Biochemist: A leucine on one of the target's helices sits right beneath the nanobody's CDR2. The target is a Leptospira beta-lactamase, or possibly one domain of it, and both chains are numbered sequentially.

The target sequence is: MKYIIFLLIVFSASVYAEEHGLQVSKIGTNVYVHTSYKLLKDGYFPSNGLVIGTEEGVVLVDTAWGEEQTSQLLGWVSKNLKKPVIAVIITHFHEDRAGGIEILKKLNIPSYAGKRTISFLKEEGKSLPEKSLKDNDNLVFGKTKMEILFPGPGHSKDNLVVWLPKSKILFGGCLVKSAEANEIGNTKDADLKEWPKTIRKLEKSFSKISILVPGHQSWGGREGLKRTLELLEVSK

The starting nanobody is: EVQLVESGGGLVQPGRSLTLSCAASGFWVENNVGGWYRQAPGKQRELVAAIVLSLTNYADSVKGRFTISRDNAKNSIYLQMNSLRPEDTALYYCAAHVISKKRMYWGQGTQVTVSS

Computed backbone of the complex, before any changes:
Amino acid sequence: MKYIIFLLIVFSASVYAEEHGLQVSKIGTNVYVHTSYKLLKDGYFPSNGLVIGTEEGVVLVDTAWGEEQTSQLLGWVSKNLKKPVIAVIITHFHEDRAGGIEILKKLNIPSYAGKRTISFLKEEGKSLPEKSLKDNDNLVFGKTKMEILFPGPGHSKDNLVVWLPKSKILFGGCLVKSAEANEIGNTKDADLKEWPKTIRKLEKSFSKISILVPGHQSWGGREGLKRTLELLEVSK
Amino acid sequence: EVQLVESGGGLVQPGRSLTLSCAASGFWVENNVGGWYRQAPGKQRELVAAIVLSLTNYADSVKGRFTISRDNAKNSIYLQMNSLRPEDTALYYCAAHVISKKRMYWGQGTQVTVSS
Repeated sequence: MKYIIFLLIVFSASVYAEEHGLQVSKIGTNVYVHTSYKLLKDGYFPSNGLVIGTEEGVVLVDTAWGEEQTSQLLGWVSKNLKKPVIAVIITHFHEDRAGGIEILKKLNIPSYAGKRTISFLKEEGKSLPEKSLKDNDNLVFGKTKMEILFPGPGHSKDNLVVWLPKSKILFGGCLVKSAEANEIGNTKDADLKEWPKTIRKLEKSFSKISILVPGHQSWGGREGLKRTLELLEVSK
Repeated sequence: EVQLVESGGGLVQPGRSLTLSCAASGFWVENNVGGWYRQAPGKQRELVAAIVLSLTNYADSVKGRFTISRDNAKNSIYLQMNSLRPEDTALYYCAAHVISKKRMYWGQGTQVTVSS
């Protein structure tokens, strides 16, 4: 019994570790979700960003969770899309968004963030993005348009969202929870008073969402907005 | 115990080719960011080329002439330098960002001199 239990534990850990590597999932024409993982106390937890193919090259929304998985993401793009990564948009200062910036710098890949994100990274002594974004900003790469919005504080005081108007995809980042989420998550840097107002602003601003991608867990339709409000009400 | 040892520098005539080699120990080049930097006399050190997995990037001044590559079995990084010009004259450094240590490591440098 003792040896069987030990063998099963070792074998199970190896299998789960291999299954929770970087994943990239297509969600639309030239639009993918990248998913990376961090081992937390309760097991591996997924973190999402975007891969966007454009005429000028690939744009990423957020790094993967840390340097290793960001390197894997860059390798995946090079192998599978065969285009340079021309920009990475950082949606807030936490490691699951910004933890790969040093890899980007070593590869001379430009990164963009809001002024609040850059300020927080500077205060923490972290690697800084090269270029600043306005609270309401538009980036255009060939025929691909991306709208960058700071809708207000929520998960953090700097959280941005990214809107792809042609495909009707909203990347909510960690401001928005998955419809499957059971808890609000880490609120250390959150503004719990403003977060519900910020979500309601998103509901008004984006009435026609085809896909909503949260910072963590599964994506779907716009149900994540309502789920986020529900979880914020319970956390009071 | 991370070490990077460059070789292959020397004196070459303009228009010729040279291959730099960098043998790594204490980490696996396959899983980390490898690079070549150069420093000309009186100039700041600048990135020449970088590689991670299948992704490569180059300084504009060397695009189309230089190629970075990696041999995982030999745990080595290479710089193929074609169509060399006098302005390529510099001390060339192998470097690696070792992800597990979150730290950049440097070789000692190998001199490349392009002159008639």

What surrounds that leucine?

Structural biologist: That is target L107. Binder V33 in CDR1 and A50, V52 and L55 in CDR2 gather around it, while CDR3 reaches target E67, E68, I103 and K106. Every structure and binding outcome here is computed rather than measured. Each candidate is compared with the reference, the best design so far.

Biochemist: What happens to binding if we go with L55I in the binder?

Structural biologist: It is predicted to get far weaker. L55 rests against target L74, S78 and L107, but with isoleucine the nanobody has no reliable placement. The two are equal in size, so branching nearer the backbone may fit this surface poorly.

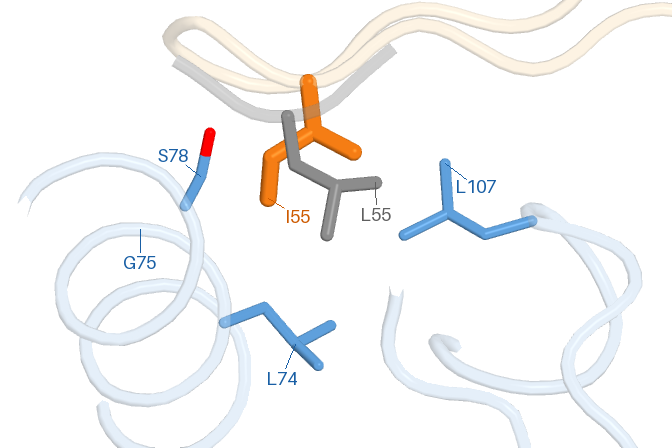
L55I beside target L74, G75, S78 and L107, with the old side chain gray, the new one orange and target residues blue. Here and below, any dashes link polar atoms that lie close in one sampled model; the text follows the consensus of the predictions, so the two can differ.

Biochemist: What is your verdict on V33Y: a help, a hindrance, or neither?

Structural biologist: A large predicted hindrance. The valine touches target I103 and L107, whereas the tyrosine variant gives no trustworthy arrangement. The ring may be too bulky for that space.

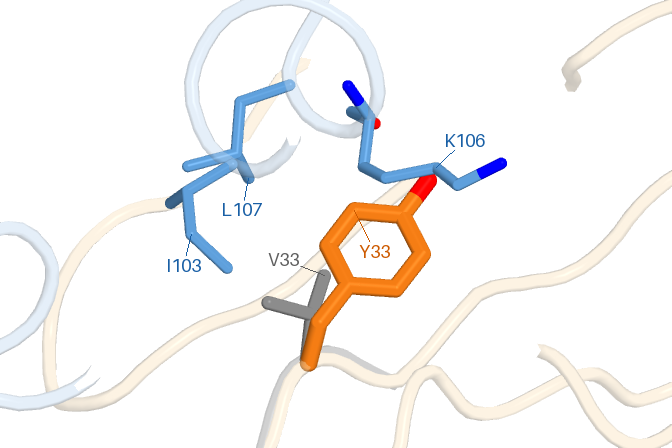
V33Y, with the variant overlaid on the earlier design's pose, near target I103, K106 and L107.

Biochemist: Does K102H in CDR3 bring stronger binding than the reference?

Structural biologist: No, modelled binding weakens sharply. Binder K102 only grazes target E67, yet with histidine the complex becomes uncertain. So faint a contact hardly explains the drop, though losing positive charge near acidic residues might contribute.

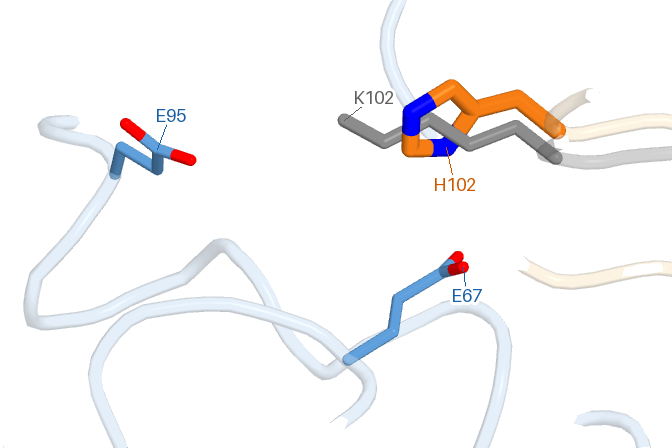
K102H with target E67 and E95.

Biochemist: What's the likely effect of M104Y, also in CDR3?

Structural biologist: Likely a large loss in computed binding. The flexible methionine lies against target K106, while the tyrosine cannot be placed with confidence. A rigid ring may be harder to accommodate there.

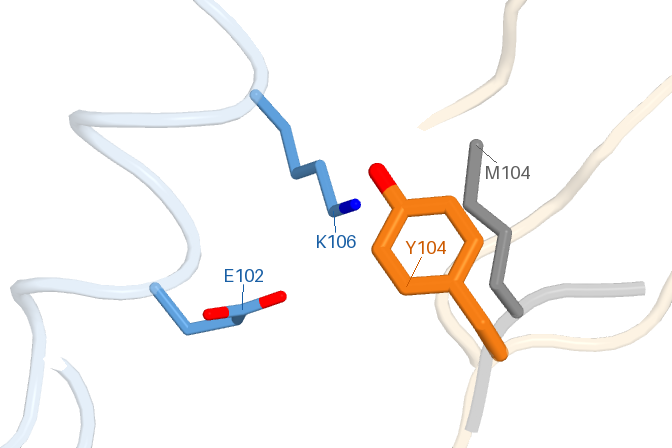
M104Y with target E102 and K106.

Biochemist: What consequence does M104D have?

Structural biologist: Predicted binding becomes stronger, and this candidate becomes the reference. Simple packing against target K106 gives way to a salt bridge, which apparently outweighs having the like charge of target E102 nearby.

Other contacts shift too. Binder V33 trades target I103 for K106, binder L53 trades target G75 for S71, and binder S54 loses its hydrogen bond to the G75 backbone.

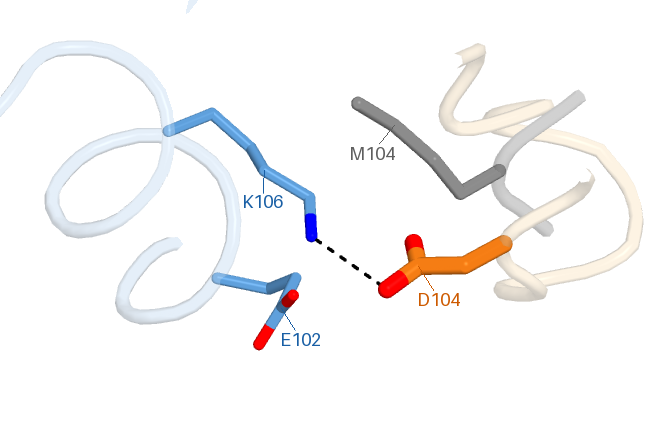
M104D with target E102 and K106.

Biochemist: Would an E30S variant be preferred over this new reference?

Structural biologist: No, they are predicted to bind about equally, so E30 stays. Neither side chain at this CDR1 position keeps a lasting contact with the target, which probably explains the indifference.

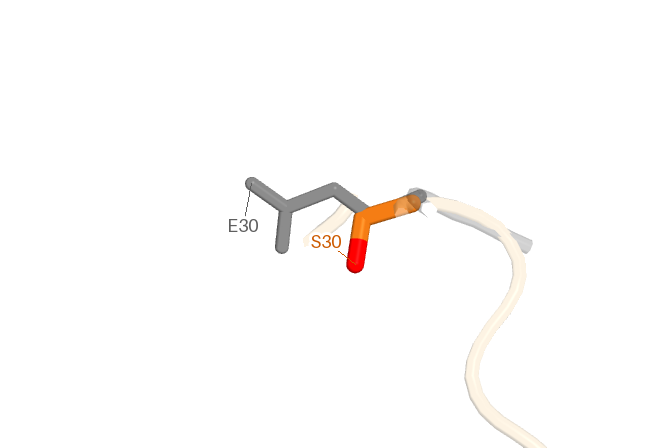
E30S, with no target residue close enough to be drawn.

Biochemist: What happens if we go with I99R in CDR3?

Structural biologist: Computed binding gets much weaker. Arginine keeps the isoleucine's packing against target E67, E68 and I103 and even adds a hydrogen bond to target S71. However, binder N57 loses its hydrogen bond to the backbone of target L107. The longer side chain may nudge the nanobody out of position, or its charge may be costly to bury. Nearby glutamates do not guarantee that a positive residue will help.

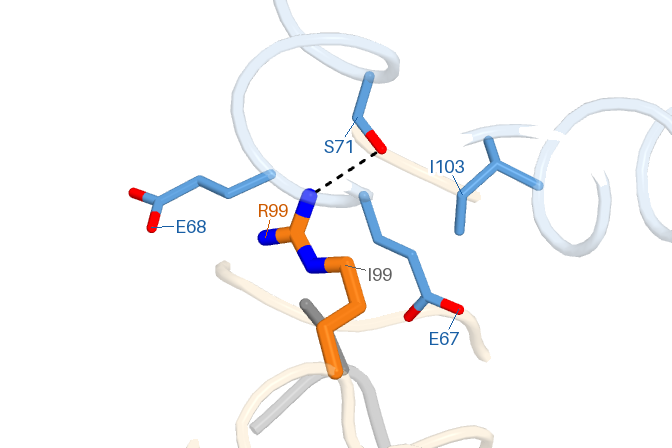
I99R with target E67, E68, S71 and I103.

Biochemist: Is K102N a help, a hindrance, or neither?

Structural biologist: A hindrance, by prediction. In the current reference, binder K102 forms a salt bridge with target E95. The shorter, neutral asparagine loses it and merely brushes target E67. Taken with the histidine result, this suggests that the position benefits from a positive charge on a long side chain.

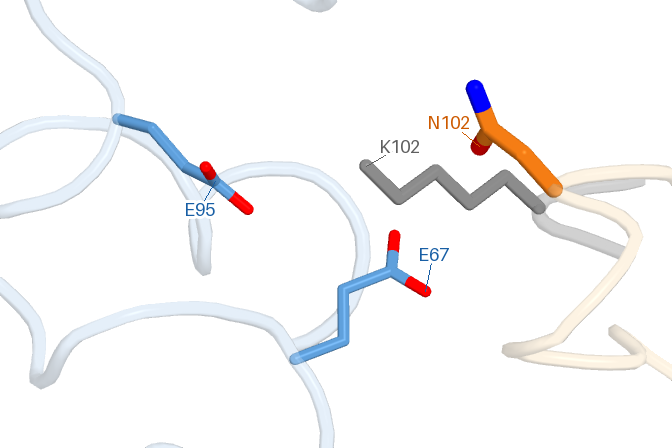
K102N with target E67 and E95.

Biochemist: Does D104K bring about stronger binding?

Structural biologist: No, binding is expected to weaken greatly. The aspartate's salt bridge to target K106 is removed, and no dependable pose emerges. Lysine could in principle pair with target E102, but the results at this position suggest that K106, which would repel it, matters more.

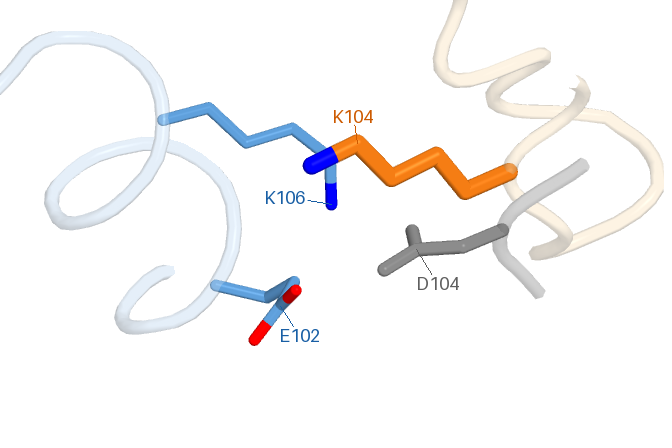
D104K with target E102 and K106.

Biochemist: What's the likely effect of N57D in CDR2?

Structural biologist: A loss in predicted binding. Both side chains touch target L107, but only asparagine hydrogen-bonds to its backbone. An amide can donate a hydrogen bond to a carbonyl and a charged carboxylate cannot, which plausibly accounts for the difference despite their similar shapes.

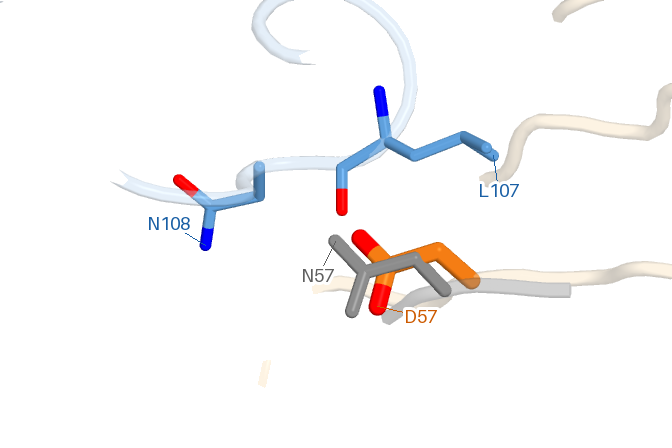
N57D with target L107 and N108.

Biochemist: What consequence does H97Y in CDR3 have?

Structural biologist: Modelled binding becomes stronger, so Y97 joins D104 in the reference. Like histidine, tyrosine hydrogen-bonds to target E67 and lies against E67, E102 and K106, but it also reaches I103. Binder V33 picks up target I103 and L107 while releasing K106, binder A50 gains target L107, and binder L53 leaves target S71. The larger ring seems to improve hydrophobic packing without sacrificing the polar contact.

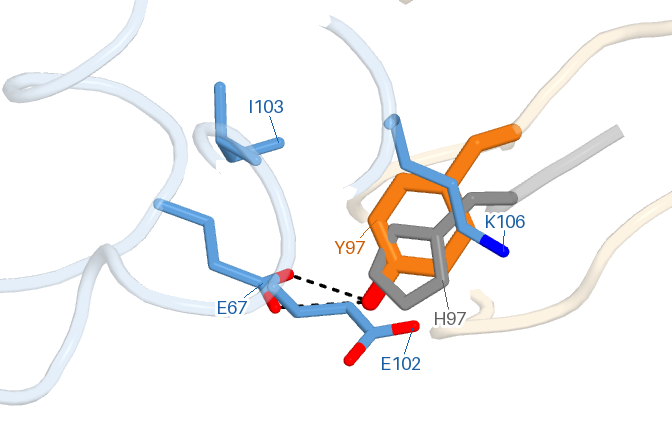
H97Y with target E67, E102, I103 and K106.

Biochemist: Would the L55Y variant be preferred over that reference?

Structural biologist: Yes, it is predicted to bind better, and the change is carried forward. Tyrosine retains the leucine's contacts with target L74, S78 and L107, extends to the loop residues P84, V85 and I109, and hydrogen-bonds to the V85 backbone. Binder S54 also meets target K79, although binder V33 lets go of target I103 and L107.

Given the isoleucine result, this position appears to reward reach and shape more than hydrophobicity alone.

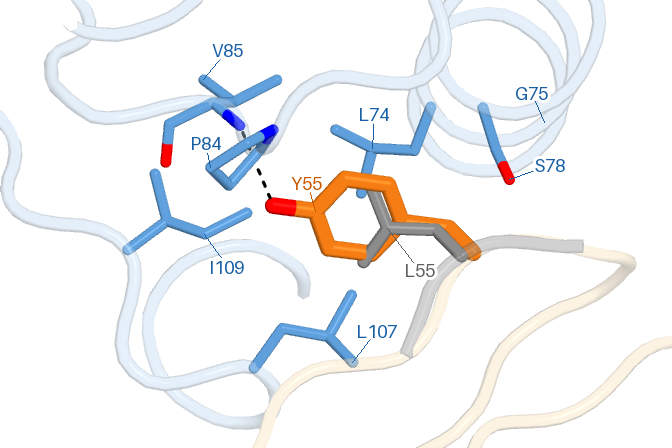
L55Y with target L74, G75, S78, P84, V85, L107 and I109.

Biochemist: What happens to binding with Y97D?

Structural biologist: It gets far weaker in the prediction. Aspartate makes a salt bridge with target K106, and binder V33 regains target I103. But the ring's packing and hydrogen bond disappear, and a negative charge now sits beside target E67. Since binder D104 already pairs with K106, another acid probably offers little to offset those costs.

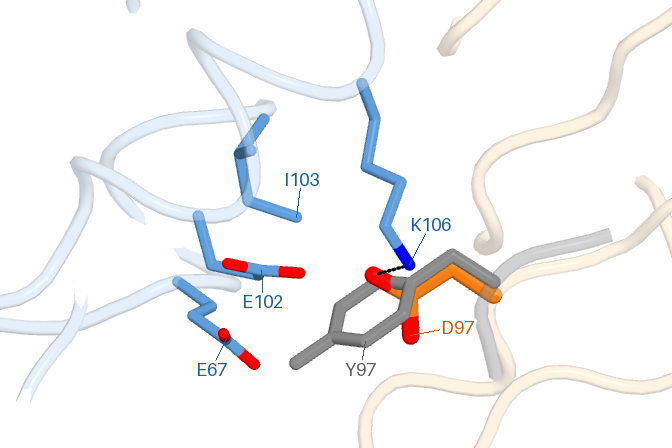
Y97D with target E67, E102, I103 and K106.

Biochemist: And your verdict on V52M in CDR2?

Structural biologist: A major hindrance to computed binding. Valine nestles against target S71, L74 and L107, and methionine exchanges L74 for I103. Around it, binder A50 loses target L107, binder L53 loses target Q72, and binder S54 loses its hydrogen bond to the target's G75 backbone.

S54 does gain a hydrogen bond to target S78, and binder N57 gains packing against target L107 and N108. Still, the pattern suggests that the longer side chain unsettles the fit of CDR2.

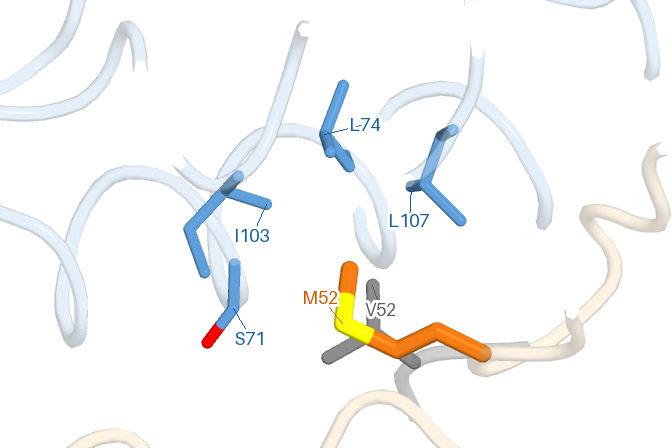
V52M with target S71, L74, I103 and L107.

Biochemist: Which design comes out best overall?

Structural biologist: The one carrying L55Y, H97Y and M104D. It is predicted to bind far better than the start, and its interface is modelled with confidence.

Its sequence is: EVQLVESGGGLVQPGRSLTLSCAASGFWVENNVGGWYRQAPGKQRELVAAIVLSYTNYADSVKGRFTISRDNAKNSIYLQMNSLRPEDTALYYCAAYVISKKRDYWGQGTQVTVSS

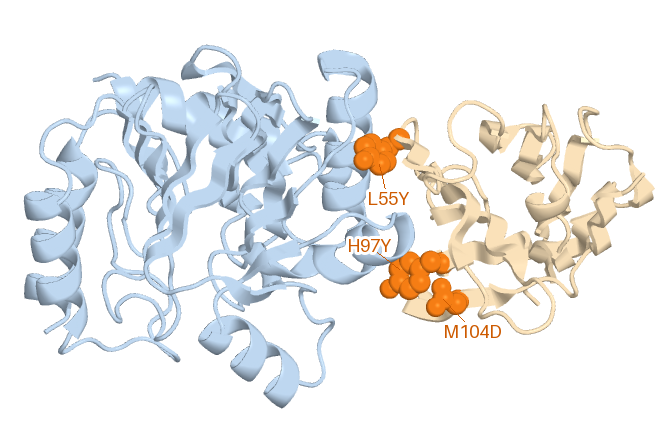
The whole final complex, with the target pale blue, the binder pale orange and the side chains that differ from the start as orange spheres.

Biochemist: So what does this target want from a binder?

Structural biologist: In CDR2, the predictions favor compact A50 and V52 against target L107, a tyrosine at 55 reaching the target loop around V85, and a hydrogen-bond donor at 57 for the L107 backbone. Binder L53 and S54 line the target helix from Q72 to K79.

In CDR3, they favor a tyrosine at 97 that both packs and hydrogen-bonds to target E67, a hydrophobic isoleucine at 99 against target I103, and an aspartate at 104 facing target K106. They also favor lysine at binder position 102, although its salt-bridge partner on the target varies, being E95 in an earlier reference and E67 in the final design.

They disfavor extra bulk at binder positions 33 and 52, isoleucine at 55, acids at 57 or 97, arginine at 99, histidine or asparagine at 102, and tyrosine or lysine at 104. The larger side chains that help predicted binding here keep their predecessors' contacts and add hydrophobic ones.